User: A proline sits on a helix of this target, a bacterial four-helix bundle protein, right under a nanobody. How does the nanobody meet it?

The target: MKFEDLDVWKRSARLSADIYKALINLKDYGFKDQITRSGLSIPSNIAEGMERESPKECINFLSYAKGSCGELRTQVYIGMDIGYINEQSGKLWINETREISAMLVGLEPISVGHVHMVRALPTGLLGHV

The starting nanobody: QVQLVESGGGLVQAGGSLRLSCAASGFTDRVLSMAWYRQAPGKEREWVAAIIIGLPALRYADSVKGRFTISRDNAKNTVYLQMNSLKPEDTAVYYCNVVAKKPGPGTVDYWGQGTQVTVSA

Structure prediction before any mutation:
Amino acid sequence: MKFEDLDVWKRSARLSADIYKALINLKDYGFKDQITRSGLSIPSNIAEGMERESPKECINFLSYAKGSCGELRTQVYIGMDIGYINEQSGKLWINETREISAMLVGLEPISVGHVHMVRALPTGLLGHV
Amino acid sequence: QVQLVESGGGLVQAGGSLRLSCAASGFTDRVLSMAWYRQAPGKEREWVAAIIIGLPALRYADSVKGRFTISRDNAKNTVYLQMNSLKPEDTAVYYCNVVAKKPGPGTVDYWGQGTQVTVSA
Repeated sequence: MKFEDLDVWKRSARLSADIYKALINLKDYGFKDQITRSGLSIPSNIAEGMERESPKECINFLSYAKGSCGELRTQVYIGMDIGYINEQSGKLWINETREISAMLVGLEPISVGHVHMVRALPTGLLGHV
Repeated sequence: QVQLVESGGGLVQAGGSLRLSCAASGFTDRVLSMAWYRQAPGKEREWVAAIIIGLPALRYADSVKGRFTISRDNAKNTVYLQMNSLKPEDTAVYYCNVVAKKPGPGTVDYWGQGTQVTVSA
């Protein structure tokens, strides 16, 4: 299976592109550089993980992608608060980072004694529940 | 307490089949992957097959592609390795591995004690 077939890759790539497009006229180049880098990092790390044969290397890159989701979500909150990102776009992007983060690395099938739960994703990244 | 218990190893002639099982219990952290590794005498432990939780594709080392199949039974928290067309080169101790996310940064590996697979010519 190629990484281009993964819903999580497709959605994160679209999110990254949407952020670039929405901020194309922003003149705060420091903020623009940071947020677009965080957005781009998500699909880039997913692709890198999928290209690695070693399962541990793949896990590491998916973990980096998940970390970039949190970084991006933080920057979107800040961008909304300072007026760089309109409320409608910001709310959609925050939700998308949460959904992408939930799709990255599974929350099922945690067995006895534990641990927590999340709904199955259609892509299978969160396992089958 | 985390426990991984392998079973299903043994002696088999070349061309034969074995099915390994790993029963997993006691996890308090989120499981990220379930895998089989093997270690032949005098060699480093190497990964054989893996399920990465959340990814649809199963992963195999090149040396076993087309012969081995990893699968899992969510209801029993058990992972399997179906080994077909066995070769003497597959002789090794086979280990079940689980990688879990610990609180904070990083992961933790859990290992079973291993089950011997011996493939005679």

Reply: Binder Trp47, Ala50 and Ile52 surround that proline, target Pro55, while binder Leu32 and Val99 rest on target Ile59. Numbering is sequential along each chain, not by an antibody scheme. All structures and binding effects here are computed predictions, not experimental findings.

User: What happens with asparagine in place of the binder's Asp29, in CDR1?

Reply: This mutant is a better predicted binder and becomes the incumbent, the design to beat. Asp29 only grazes target Val115, and Asn29 has no lasting contact. A negative charge goes and the pose shifts, but the contacts don't explain the gain.

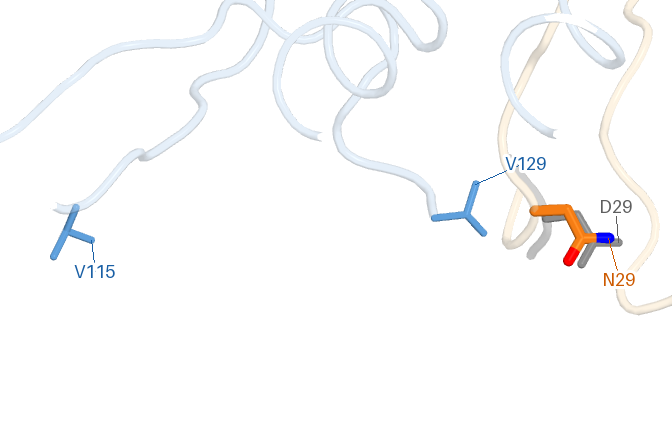
Asparagine in place of Asp29 near target Val115 and Val129, with the old side chain gray, the new one orange and target residues blue. Here and below, any dashes link polar atoms that lie close in one sampled model; the text counts only contacts that most of the models share.

User: And lysine in place of both Arg30 and Val99, with serine in place of Ala57?

Reply: It ranks lower, with no reliable pose. In the incumbent, Arg30 lies against target Val105 near the like-charged Lys66, Ala57 touches target Met1, and Val99 meets target Ile59. Lysine may suit that last, nonpolar contact poorly, but no substitution is isolated.

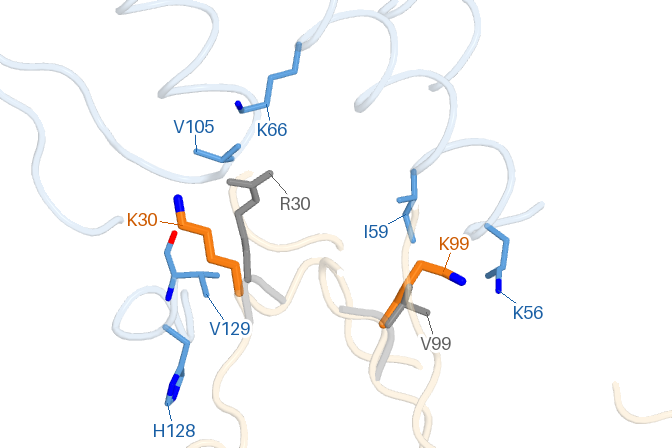
Lysines at 30 and 99, overlaid on the earlier pose, with target Lys56, Ile59, Lys66 and Val105.

User: Glutamate in place of Asp109, in CDR3?

Reply: That scores below the incumbent. Asp109 forms a salt bridge with target Lys56, whereas the mutant cannot be placed with confidence. Glutamate keeps the charge but is one carbon longer, so reach probably matters.

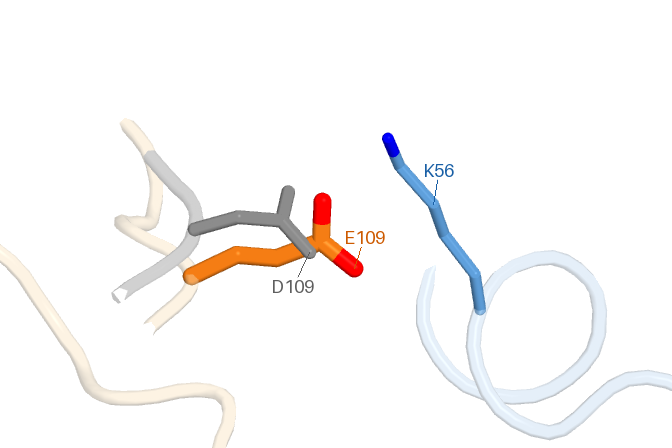
Glutamate in place of Asp109, with target Lys56.

User: Isoleucine in place of Val99?

Reply: A poorer predicted binder. The larger side chain keeps target Ile59 and adds Lys56, but the pose shifts: binder Arg30 leaves target Val105 and Lys66, and binder Met34 leaves target Leu125. The lost packing may outweigh the local gain.

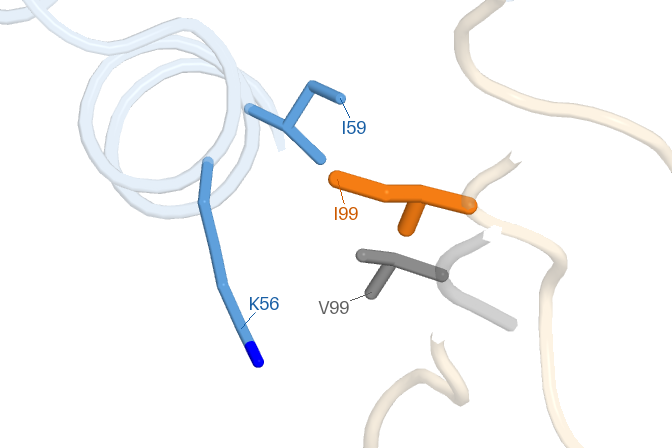
Isoleucine in place of Val99, with target Lys56 and Ile59.

User: What about valine in place of both Phe27 and Ile52, and serine in place of Ala50?

Reply: The mutant ranks far lower, and its pose is uncertain. Phe27 only brushes target His128, but Ala50 and Ile52 both cover target Pro55, and Ile52 also reaches Cys58 and Ile59. A shorter side chain and a new hydroxyl could spoil this nonpolar fit.

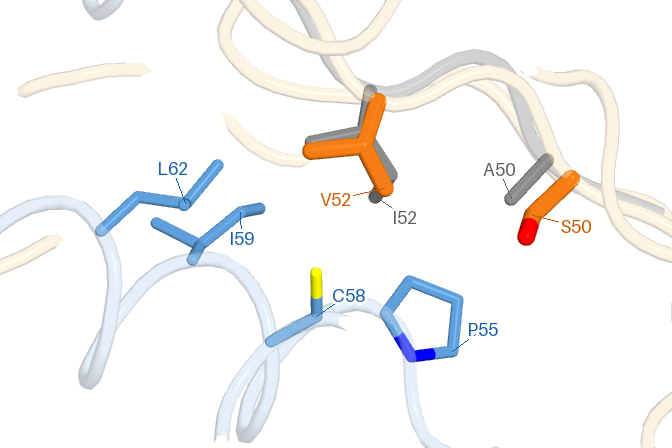
Valine at 52 and serine at 50, with target Pro55, Cys58, Ile59 and Leu62.

User: Arginine in place of Ser33, glycine in place of Ala50 and tyrosine in place of Ile52?

Reply: Together they score far below the incumbent, without a dependable pose. Ser33 sits against target Ile59, where arginine and tyrosine may cause crowding, while glycine removes the methyl group that meets target Pro55.

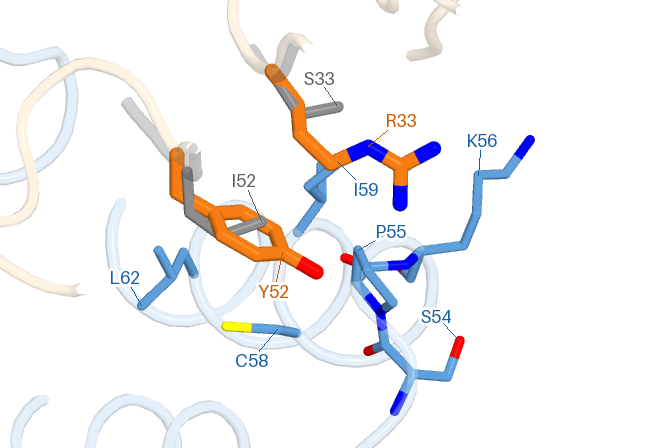
Tyrosine at 52 and arginine at 33, overlaid on the earlier pose, with target Pro55, Cys58 and Ile59.

User: Histidine in place of Phe27, arginine in place of Ile52 and serine in place of Arg59?

Reply: This is a far poorer predicted binder, with no trustworthy placement. Arg59 hydrogen-bonds to the backbone of target Arg52 and Glu53 and lies against Cys58, a span serine probably cannot cover. A charge also replaces the nonpolar Ile52. Either could outweigh the change at the peripheral Phe27.

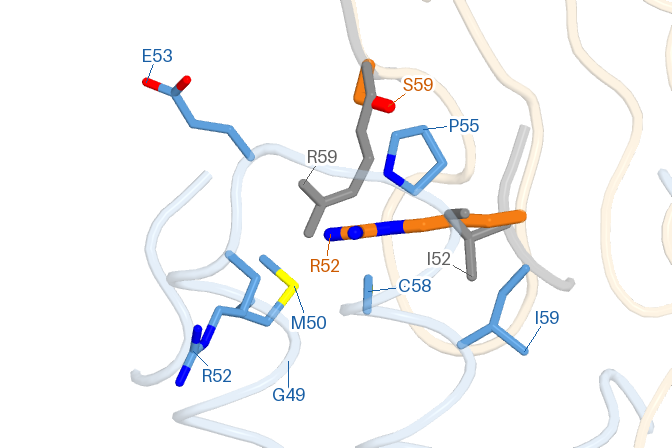
Arginine at 52 and serine at 59, overlaid on the earlier pose, with target Arg52, Glu53, Pro55 and Cys58.

User: Methionine in place of Thr28, tyrosine in place of Arg30 and isoleucine in place of Gly54?

Reply: Far lower in rank, and no clear pose emerges. Thr28 skims target His128 and Val129, Arg30 meets Val105, and Gly54 just reaches Met103, Leu104 and Gly106. Isoleucine might not fit there, or CDR2 may need glycine's flexibility.

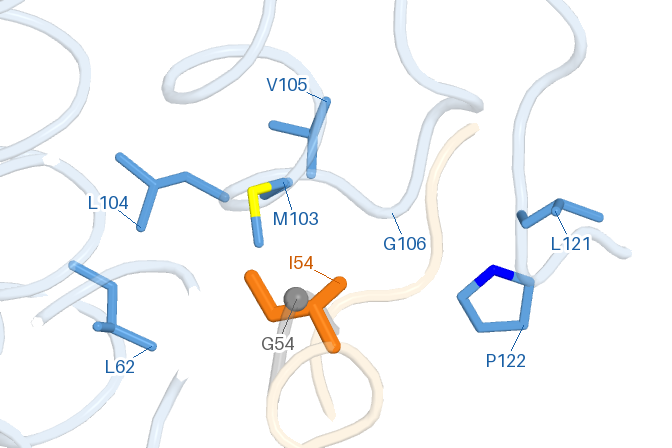
Isoleucine in place of Gly54, with target Met103, Leu104, Val105 and Gly106.

User: Arginine in place of Ser33, glycine in place of Ile53 and valine in place of Thr107?

Reply: It scores far below the incumbent and finds no convincing pose. Thr107 has no regular partner, and Ile53 only lightly meets target Leu62 and Leu104 through Gly106. Crowding at target Ile59 by Arg33, or a floppier CDR2, could be responsible.

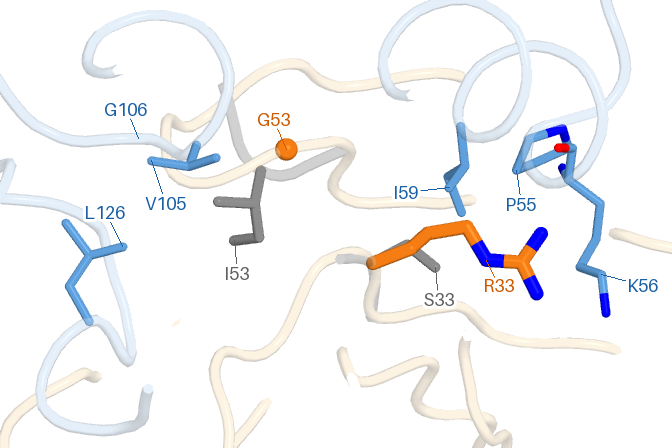
Glycine at 53 and arginine at 33, overlaid on the earlier pose, with target Ile59, Val105 and Gly106.

User: Proline in place of Arg59, isoleucine in place of Val99 and arginine in place of Asp109?

Reply: The result is a far poorer predicted binder whose placement is unresolved. Proline cannot donate Arg59's hydrogen bonds, and Arg109 would face target Lys56 with a like charge instead of a salt bridge. Position 99, beside target Ile59, stays nonpolar.

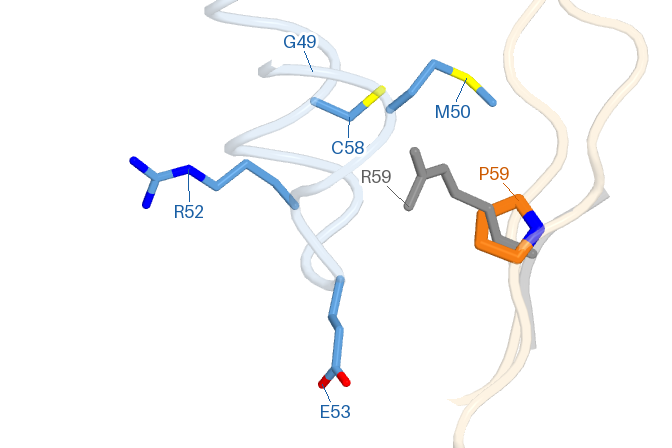
Proline in place of Arg59, overlaid on the earlier pose, with target Arg52, Glu53 and Cys58.

User: Leucine in place of Phe27?

Reply: That ranks lower. Phe27's faint touch on target His128 gives way to no consistent contact, and the pose moves. So small a loss hardly explains the result; the ring may help shape CDR1.

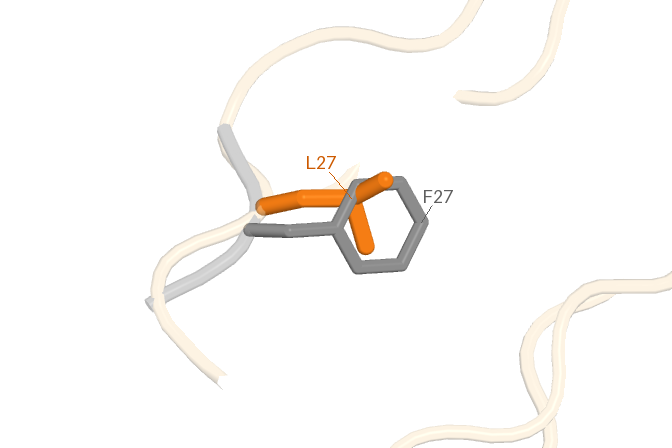
Leucine in place of Phe27, with the old binder laid onto the new pose and no target residue near enough to draw.

User: Aspartate in place of Ala35, arginine in place of Pro56 and isoleucine in place of Val99?

Reply: This mutant is a far better predicted binder and takes over as incumbent. Pro56 rests on target Met1 and Leu6; Arg56 instead lies along target Met103 and hydrogen-bonds to the backbone of Met103 and Leu107. Asp35 meets target Pro55, where Ala35 has no steady contact, and Ile99 spans target Pro55, Lys56 and Ile59.

As the pose shifts, binder Leu55 gains target Leu6, and binder Arg59 trades target Cys58 for Met50. Binder Arg30 escapes the like charge of target Lys66, though binder Met34 loses target Leu125. The new hydrogen bonds plausibly help, but the credit belongs to the set, particularly as Ile99 alone ranks lower.

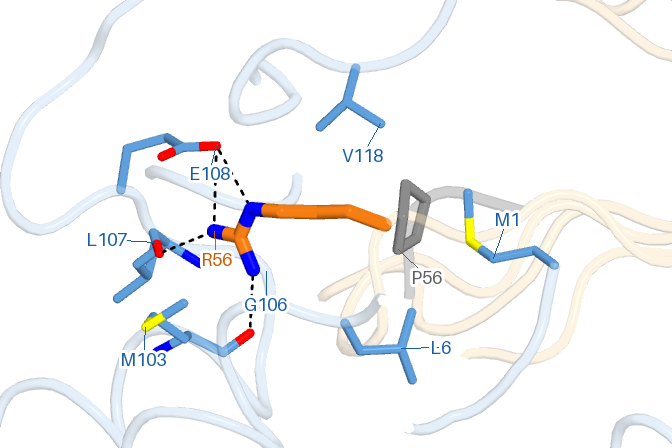
Arginine in place of Pro56, with target Met1, Leu6, Met103 and Leu107.

User: On that background, alanine in place of Ser33?

Reply: It ranks about level, so Ser33 stays. Serine now only grazes target Pro55 and Ile59; alanine settles against Ile59 in a shifted pose. The hydroxyl seems dispensable.

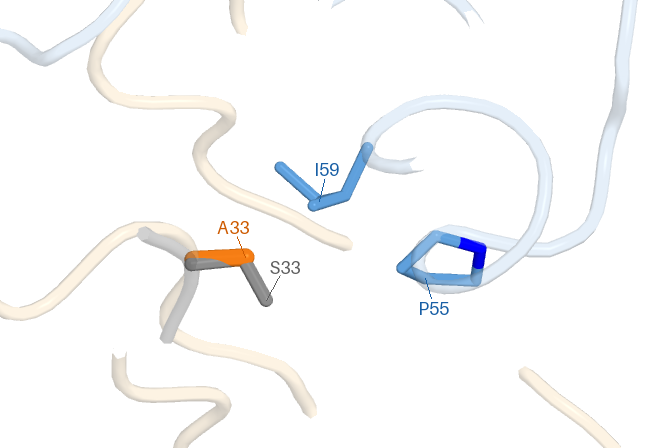
Alanine in place of Ser33, with target Pro55 and Ile59.

User: Lysine in place of both Ser33 and Arg56, with phenylalanine in place of Leu55?

Reply: The mutant scores far below the incumbent and lacks a credible pose. Leu55 nestles among target Leu6, Met50 and Leu62, where a ring may not fit. Lysine may fail to reproduce Arg56's backbone hydrogen bonds, and position 33 again brings a long cation toward target Ile59.

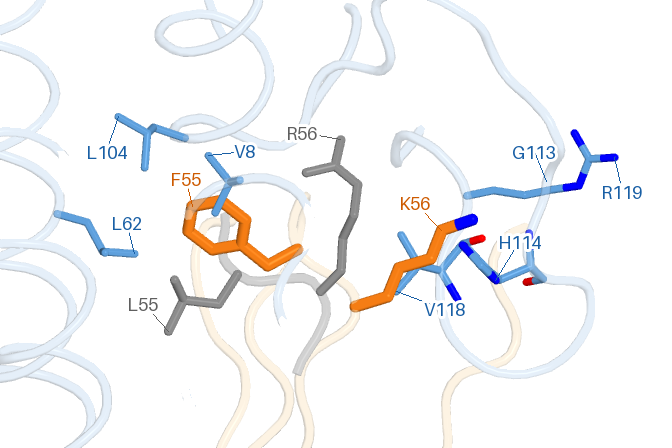
Phenylalanine at 55 and lysine at 56, overlaid on the earlier pose, with target Val8, Leu62 and Leu104.

User: Leucine in place of Met34, alanine in place of Lys101 and serine in place of Thr107?

Reply: It ranks higher and becomes the incumbent. Leu34 meets target Leu125, which Met34 no longer reaches. Binder Phe27 and Val31 gain target Leu126, and binder Asn74 gains target Gly124. Neither residue at 101 holds a contact, and Ser107 gives up Thr107's light touch on target Lys56 and Ile59. Added nonpolar packing probably helps, though the substitutions are not separated.

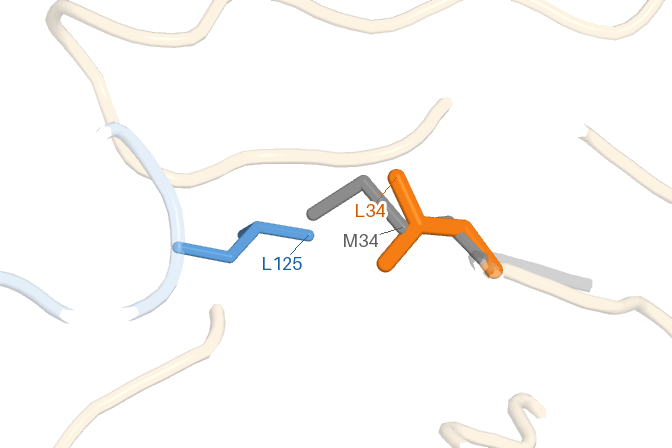
Leucine in place of Met34, with target Leu125.

User: Which design is best overall?

Reply: That last mutant, which ranks far higher than the start and has a confidently predicted interface. It carries Asn29, Leu34, Asp35, Arg56, Ile99, Ala101 and Ser107.

Its sequence: QVQLVESGGGLVQAGGSLRLSCAASGFTNRVLSLDWYRQAPGKEREWVAAIIIGLRALRYADSVKGRFTISRDNAKNTVYLQMNSLKPEDTAVYYCNVIAAKPGPGSVDYWGQGTQVTVSA

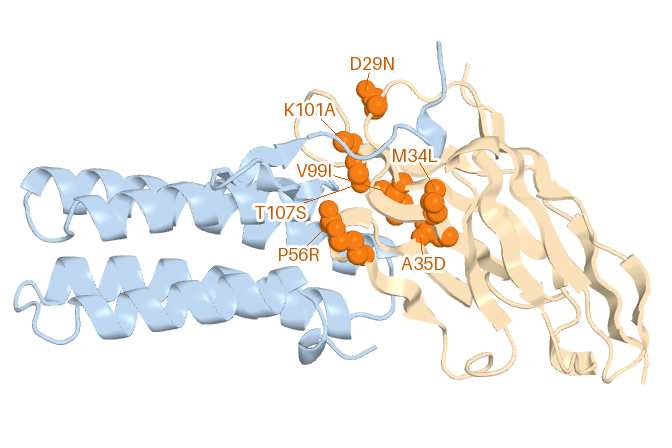
The final complex, target pale blue and binder pale orange, with side chains that differ from the start as orange spheres.

User: So what does this target want from a binder?

Reply: The predictions favor close, mostly nonpolar cover of target Pro55 and Ile59, supplied by binder Leu32, Trp47, Ala50, Ile52 and Ile99, with Asp35 alongside. Binder Leu55 fills the patch at target Leu6, Met50 and Leu62, while binder Phe27, Val31 and Leu34 hold target Leu125 and Leu126.

Around that core, they favor arginines at binder 56 and 59 that reach the target's backbone, and a short acid, Asp109, facing target Lys56. They disfavor glutamate at 109, leucine at 27, and Ile99 without its accompanying substitutions. Long cations at 33, replacing Ile52 or Arg59, and added bulk at 54 or 55 also look best avoided, though that evidence comes only from combined substitutions.